Nanobody design against a Pseudomonadota lytic transglycosylase domain

The starting design was a 121-residue nanobody (VHH), modelled against a lytic transglycosylase domain-containing protein from Pseudomonadota. All structures and effects on binding below were computed, not measured. Numbering is sequential along each chain rather than by antibody convention.

Target: MPNQTERDQFLVTVHYEATRAGLDPELVLGLQYVESRFRKYAISEAGAKGYMQVMPFWQRVVDRPDDNLFHMRTNLRYGCSILRHYLDTENGNLFLALGRYNGSRGQRTYPDLVLQAWERFKLPSTTQQVASTCNDLQSKWPRPAIIAFFDRD

Starting design: QVQLVESGGGLVQAGGSLRLSCAASGRPISDYSMGWFRQAPGKEREFVAVVSDVFGVTDYAHSVKGRFTISRDNAKNTVYLQMNSLKPEDTAVYYCAVVGGNRGVDDDDYWGQGTQVTVSS

A model of the two together, with the target as the first chain:
């Protein structure tokens, strides 16, 4: 992060979007480290974009074709919503949800990297919510519910 | 671990059609978004098409939109790419892949071996 104002806006936005999705903000930081090394304009060979490496087809899933996936808040909204959806699909199993996020469900390499990065970003327990969101279980969301969740403030 | 084998490539005249298949094993493809990519000689591998795990939403590279159709048959654990109105520019090795965010730290684990498509003028 090149300056303090931009870094502060980033961290506030990560905290907001992570907690809105019922996720630990430090987990989301760990995922971003693995996905993009915090590069705003990262593009993968498959076309995944930005901090959380969001594939453009997600714009079609949530029916927002004009979104800019390189815009910081937009990218974080997508990535956090995607991970929340996969957590609910896996009934709160974070290991399997992380696998779904990167296309390696059931394999340890990617989830282990994210979980290791998560440990590096953890703060003292008074400022963290770890796994507290797993109690909101919905095993499979219909598309209108996914869209409604994405659009909710 | 999912294993992918592409087939259906070959030599075809411009304007012709081919159907590529990607047979998957090890894991059900219903757990994944699946895609097709291609690499022409001396060029970087490029995205062609994707079908998502969530509701089967499809998306395409601009250069193939309207000509190519991706589909999946979860019961056969297979992904297809129907290629119509082929052009010499479509000549490449075509790869099937599992698609996600960053595809992990080892891309080679998520690709098939590829199938050659050659479009003659």
């Amino acid at each position: 992060m090149p300056n303090q104002t931009e870094r502060d806006q980033f961290l506030v936005t990560v905290h907001y979007e992570a907690t809105r999705a019922g996720l630990d903000p430090e987990l989301v930081l760990g995922l971003q480290y693995v996905e993009s090394r915090f590069r705003k304009y990262a593009i993968s060979e498959a076309g995944a974009k930005g901090y959380m490496q969001v594939m453009p087809f997600w714009q079609r899933v949530v029916d927002r074709p004009d979104d800019n996936l390189f815009h910081m808040r937009t990218n974080l909204r997508y990535g956090c919503s995607i991970l929340r959806h996969y957590l609910d699909t896996e009934n709160g199993n974070l290991f399997l949800a992380l696998g779904r996020y990167n296309g390696s469900r059931g394999q340890r390499t990617y989830p282990d990297l994210v979980l290791q990065a998560w440990e590096r970003f953890k703060l003292p327990s008074t400022t963290q919510q770890v796994a507290s969101t797993c109690n909101d279980l919905q095993s499979k969301w219909p598309r209108p519910a996914i869209i409604a969740f994405f659009d909710r403030d | 671990q999912v294993q992918l084998v592409e087939s259906g490539g070959g030599l075809v005249q411009a304007g012709g059609s081919l159907r590529l298949s990607c047979a998957a094993s090890g894991r059900p493809i219903s757990d994944y978004s699946m895609g097709w990519f291609r690499q022409a000689p001396g060029k970087e591998r490029e995205f062609v098409a994707v079908v998502s795990d969530v509701f089967g939403v499809t998306d395409y590279a601009h250069s193939v939109k309207g000509r190519f159709t991706i589909s999946r048959d979860n019961a056969k654990n297979t992904v297809y790419l129907q290629m119509n109105s082929l052009k010499p520019e479509d000549t490449a090795v075509y790869y099937c892949a599992v698609v996600g965010g960053n595809r992990g730290v080892d891309d080679d684990d998520y690709w098939g071996q590829g199938t050659q498509v050659t479009v003659s003028s």

The binder's CDR2 lay against the target's helical Phe57, Trp58, Arg60, Val61, His85 and Tyr86. CDR3 reached target Glu35, Gln53 and Met55, and its Gly101 made a backbone hydrogen bond with target Tyr101. In CDR1, Asp31 formed salt bridges with target Arg100 and Arg105. Each trial was built on the best design so far, called the baseline.

1. Arg103Phe, in CDR3, was in a word neutral for predicted binding. The arginine had grazed target Asn102, whereas the phenylalanine rested on target Ala46. Trading a charge for a small nonpolar contact apparently gained little, and the change was not kept.

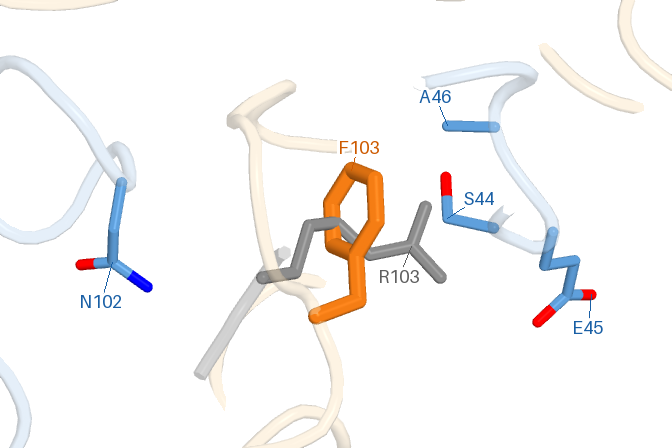
Arg103Phe near target Ala46 and Asn102, with the old side chain gray, the new one orange and target residues blue. Throughout, dashed lines are the polar contacts of just the one model drawn; the discussion ignores those that don't recur across predictions.

2. The Gly101Val and Arg103Phe variant was predicted to be the weaker binder and was dropped. It could not be placed reliably on the target. Since Arg103Phe alone was neutral, the valine was the likelier cause; in this setting, branching may have hindered the backbone bond to target Tyr101.

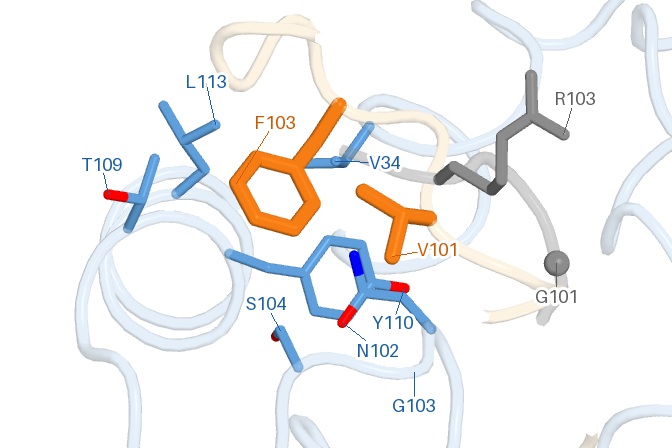
Gly101Val and Arg103Phe laid onto the earlier pose, near target Val34, Asn102 and Tyr110.

3. With Ser33Asn, Arg103Phe and Gly104Arg, predicted affinity improved, giving a new baseline. In CDR1, Asn33 kept serine's contact with target Phe57, and its longer amide hydrogen-bonded to target Tyr86. Phe103 brushed target Asn102, while Arg104 lightly touched target Glu35 and Asn102, where glycine had made no lasting contact. The binder repositioned and lost Asp31's salt bridges, so these were evidently expendable. No single change could be credited.

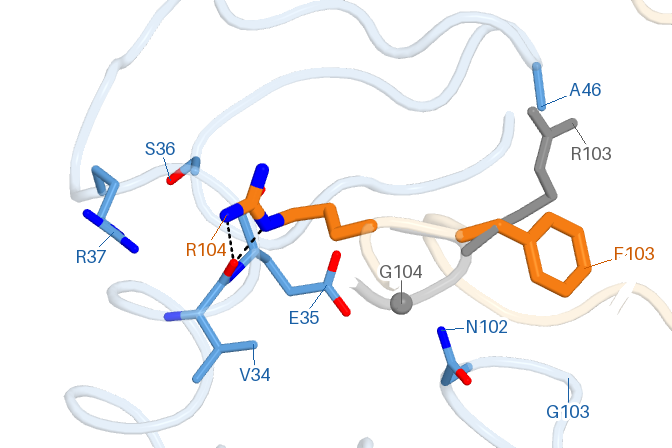
Arg103Phe and Gly104Arg near target Glu35, Ala46 and Asn102.

4. Checked in silico, Val50Ala with Gly101Ile looked like a large downgrade and was discarded. No dependable pose emerged. Alanine would offer target Phe57 less nonpolar surface than CDR2's Val50 had, and isoleucine would add bulk where the backbone met target Tyr101. Either could have been responsible.

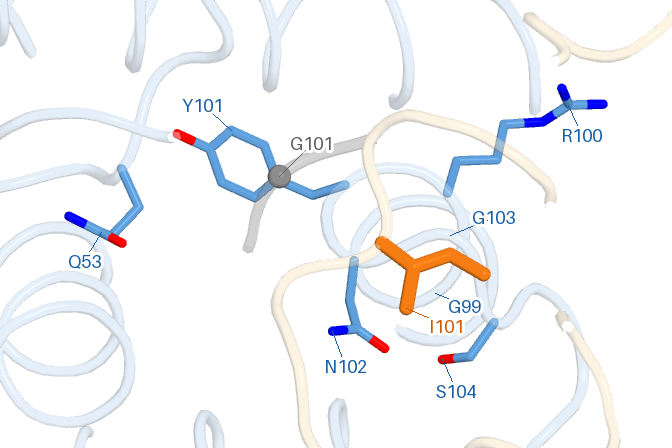
Gly101Ile laid onto the earlier pose, near target Gln53, Tyr101 and Asn102.

5. The Phe55Asn and Asp106Gly variant's predicted affinity increased, and both changes were carried forward. In CDR2, Phe55 had leaned on target Ile147; Asn55 instead hydrogen-bonded to the backbone of target Val61, a partner suited to its amide. Binder Val54 also gained contact with target Trp58. Position 106 in CDR3 had no persistent contact either way, though it may have contributed through charge or flexibility.

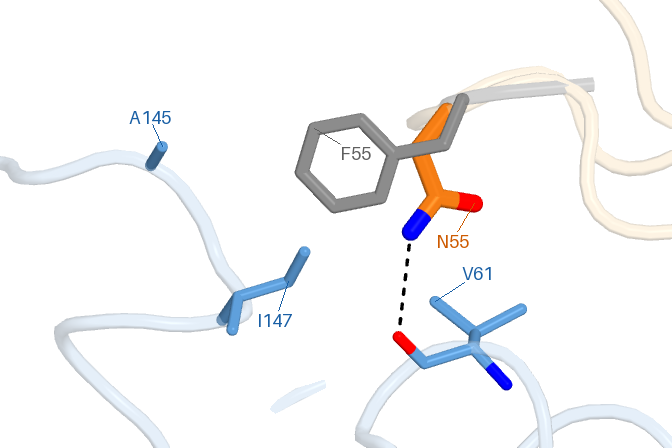
Phe55Asn near target Val61, Ala145 and Ile147.

6. On this prediction, Asp53Gly with Gly101Pro would make binding weaker, so the baseline stood. CDR2 lost Asp53's light touch on target His85 and Tyr86. Gly101 had bonded to the backbones of target Met55 and Tyr101; proline, which has no backbone NH to donate, instead bonded to target Ser44 and lay against target Gln53 and Asn102. Binder Gly100 also lost its bond to target Trp58, suggesting a displaced loop.

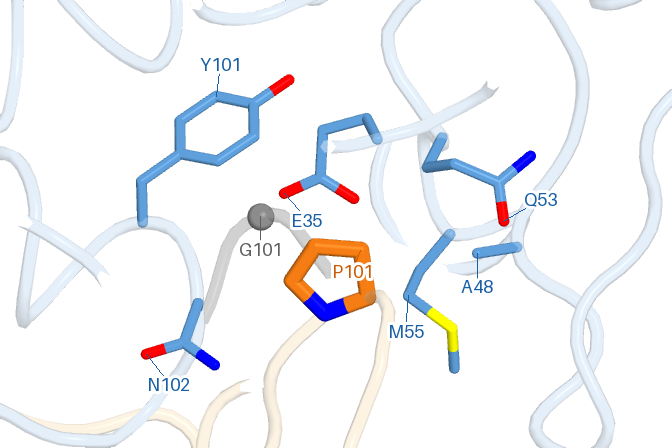
Gly101Pro near target Gln53, Met55 and Tyr101, with the old binder laid onto the new pose.

7. Asn33Ser, Asn55Thr and Arg104Ala together were, in short, far worse in the model and were rejected. No trustworthy placement was found. In the baseline, Asn33 bonded to target Tyr86 and Asn55 to the backbone of target Val61. Arg104 by then bonded to the backbones of target Val34 and Glu35 and formed a salt bridge with the latter. The shorter replacements probably could not reach these partners.

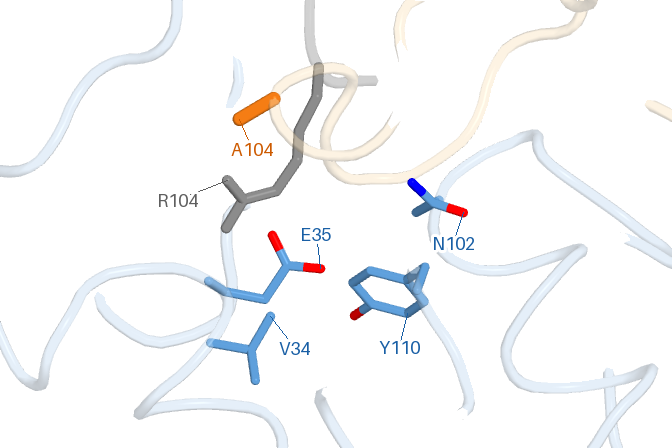
Arg104Ala near target Val34 and Glu35.

8. The Tyr32Phe and Gly100Asp variant was computed to be much the weaker binder and was set aside. Its pose was uncertain. CDR1's Tyr32, which had rested against target Arg105, lost only a hydroxyl. Aspartate was chemically the larger change, adding bulk and charge where Gly100's backbone had bonded to target Trp58, but the two were not separated.

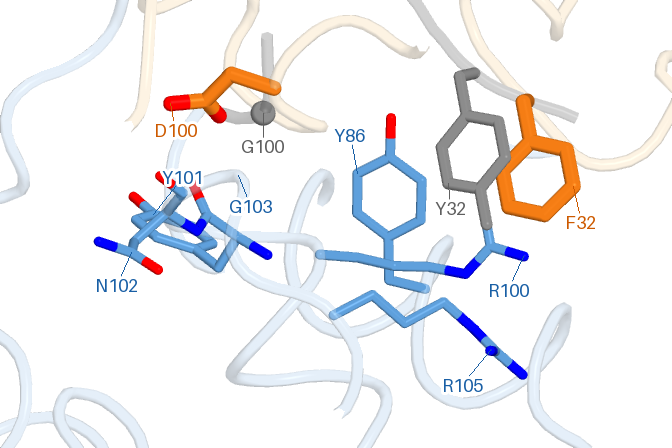
Gly100Asp and Tyr32Phe near target Tyr86, Arg100 and Arg105.

9. With Gly100Ser alone, predicted affinity diminished, and glycine stayed. Serine touched target Asn102 and bonded to its backbone, replacing the bond to target Trp58. Backbone anchors were also lost, between binder Gly101 and target Tyr101 and between binder Asn55 and target Val61. Even a small side chain here seemed to disturb the loop's seating.

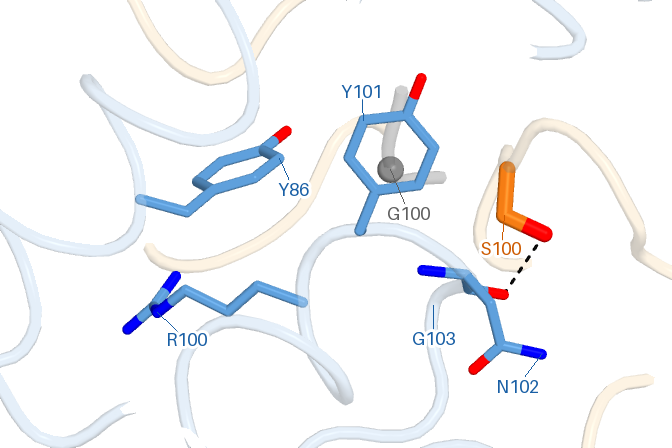
Gly100Ser near target Tyr101, Asn102 and Gly103.

10. Checked in silico, Val50Met, Ser52Val and Asn102Arg looked like a major downgrade and were not adopted. The model gave no credible arrangement. Binder Val50 and Ser52 had both touched target Phe57, while binder Asn102 had fitted among target Glu35, Gln53 and Tyr101. All the replacements were larger, so crowding was plausible, though its location was unknown.

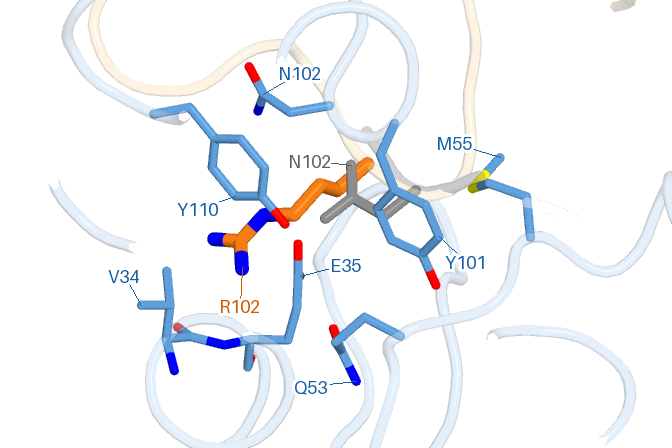
Asn102Arg laid onto the earlier pose, near target Glu35, Gln53 and Tyr101.

11. The Ser52Asn and Gly101Tyr variant's expected affinity decreased sharply, leaving the baseline in place. It had no well-defined pose. Asparagine enlarged a side chain beside target Phe57, and a tyrosine ring may have been too big for the spot where Gly101 bonded to target Met55 and Tyr101.

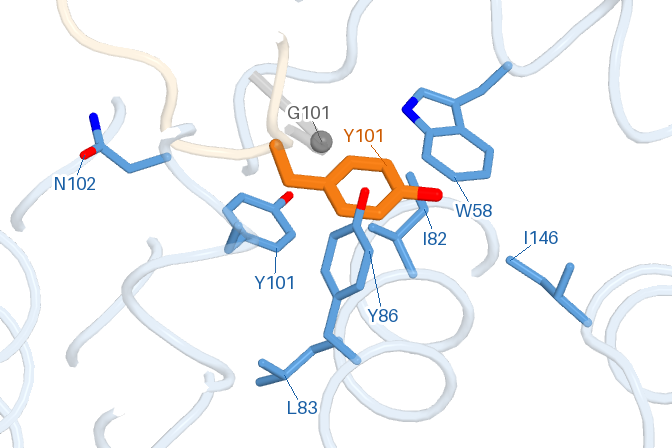
Gly101Tyr laid onto the earlier pose, near target Trp58, Ile82 and Tyr101.

12. On this prediction, Val105Pro would make binding about the same, and it was not kept. CDR3's valine had touched target Glu45 and Ala46, while proline made no regular contact. That loop contact apparently mattered little.

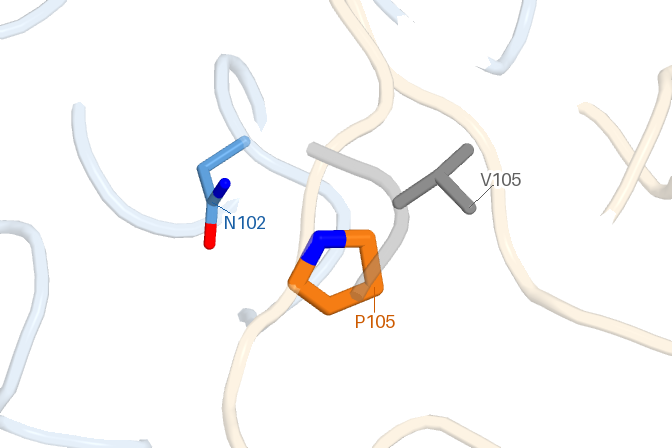
Val105Pro near target Asn102, with the old binder laid onto the new pose.

13. Val98Asn with Asn102Gly was, in a word, neutral in the model, and the baseline remained. Asn98 touched target Gly103 as valine had. Gly102 gave up asparagine's contacts with target Glu35 and Gln53 but kept the backbone bond to target Tyr101. The main chain at this CDR3 position therefore seemed more important than the side chain.

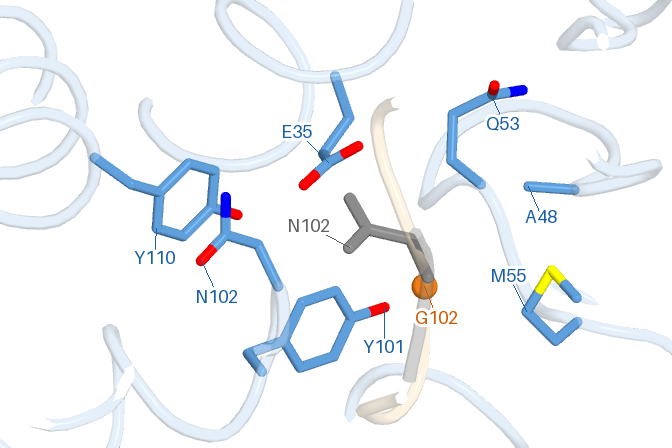
Asn102Gly near target Glu35, Gln53 and Tyr101.

14. The Val57Lys, Gly100Trp and Phe103Ile variant was predicted to be a far weaker binder and was dropped. CDR2's position 57 moved from target Arg60 to Val61, perhaps through charge repulsion, while Ile103 kept phenylalanine's contact with target Ala46. Trp100 lost the bond to target Trp58 and lay against target Asn102, Gly103 and Ser104. The binder shifted, and new salt bridges from its Asp31 and Asp53 to target Arg100 did not compensate. This fitted a preference for glycine at position 100, without isolating it.

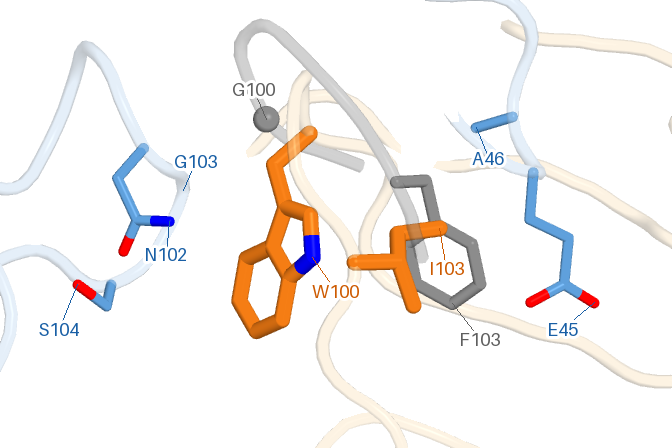
Gly100Trp and Phe103Ile near target Ala46, Asn102 and Ser104, with the old binder laid onto the new pose.

15. With Val54Ile and Gly101Val, predicted affinity improved, and both entered the baseline. Binder Ile54 retained valine's contacts with target Trp58, Val61, His85 and Ile146. Val101 preserved the backbone bonds to target Met55 and Tyr101 and added nonpolar contact with target Val54, Ile82 and Tyr101. Gly101Val had fared badly in trial 2, so the intervening changes or Ile54 may have positioned the loop to accommodate it.

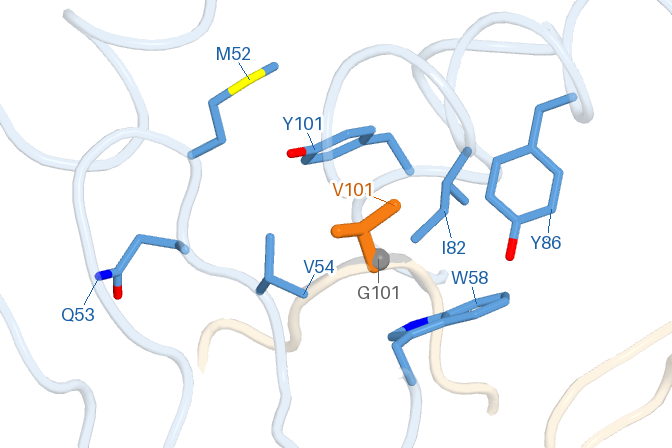
Gly101Val near target Val54, Ile82 and Tyr101.

16. Checked in silico, Asp109Ala looked like an upgrade and was kept. This CDR3 aspartate had made no stable contact, and alanine only skimmed target Asn102, Gly103 and Ser104. Elsewhere, binder Asn33 gained contact with target Trp58, and binder Asp53 bonded to target Tyr86. Removing an unpaired charge may have let the loops settle, since alanine's own contacts explained little.

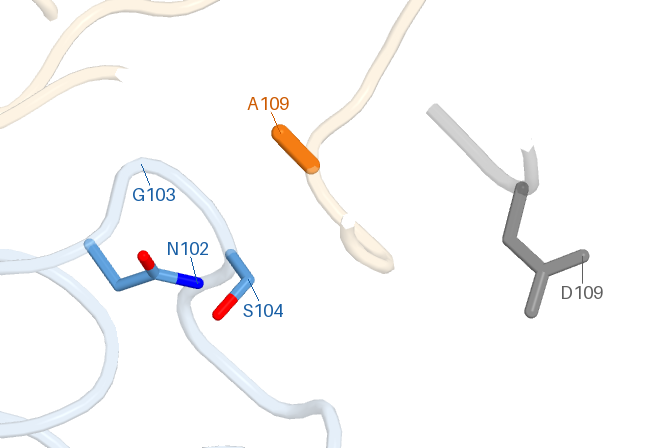
Asp109Ala near target Asn102, Gly103 and Ser104, with the old binder laid onto the new pose.

The best design came from trial 16 and carried Ser33Asn, Val54Ile, Phe55Asn, Gly101Val, Arg103Phe, Gly104Arg, Asp106Gly and Asp109Ala. It was predicted to bind far better than the start, with a confidently modelled interface.

Final design: QVQLVESGGGLVQAGGSLRLSCAASGRPISDYNMGWFRQAPGKEREFVAVVSDINGVTDYAHSVKGRFTISRDNAKNTVYLQMNSLKPEDTAVYYCAVVGVNFRVGDDAYWGQGTQVTVSS

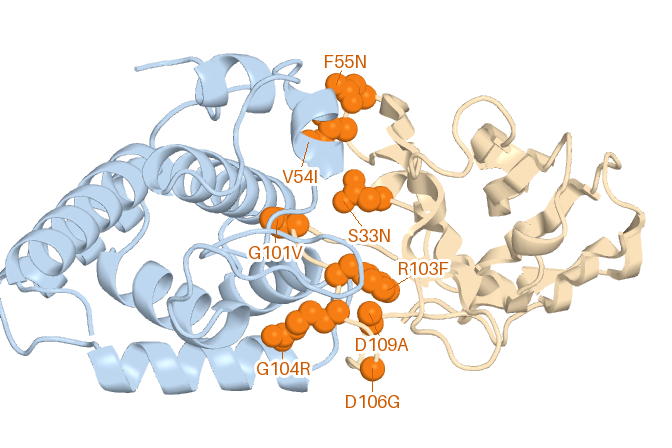
The whole final complex, with the target pale blue, the binder pale orange and side chains that differ from the start as orange spheres.

For this target, the predictions favored a CDR3 anchored through its backbone to target Met55, Trp58 and Tyr101. Binder position 100 did best as glycine. Position 101 accepted valine against target Val54 and Ile82, but only in the later design, and position 109 preferred alanine to aspartate. Around this core, they favored compact residues at binder positions 50 and 52 beside target Phe57, and an aliphatic residue at 54 against target Trp58 and Ile146. Polar partners were favored too, though tested only in combination: binder Asn33 for target Tyr86, Asn55 for the backbone of target Val61, and Arg104 near target Val34 and Glu35.

The predictions argued against any side chain tried at binder position 100 and against shortening those polar partners together. Variants with proline, isoleucine or tyrosine at 101 also fared poorly, always alongside another change. Salt bridges to target Arg100 appeared to be no substitute for a well-seated CDR3.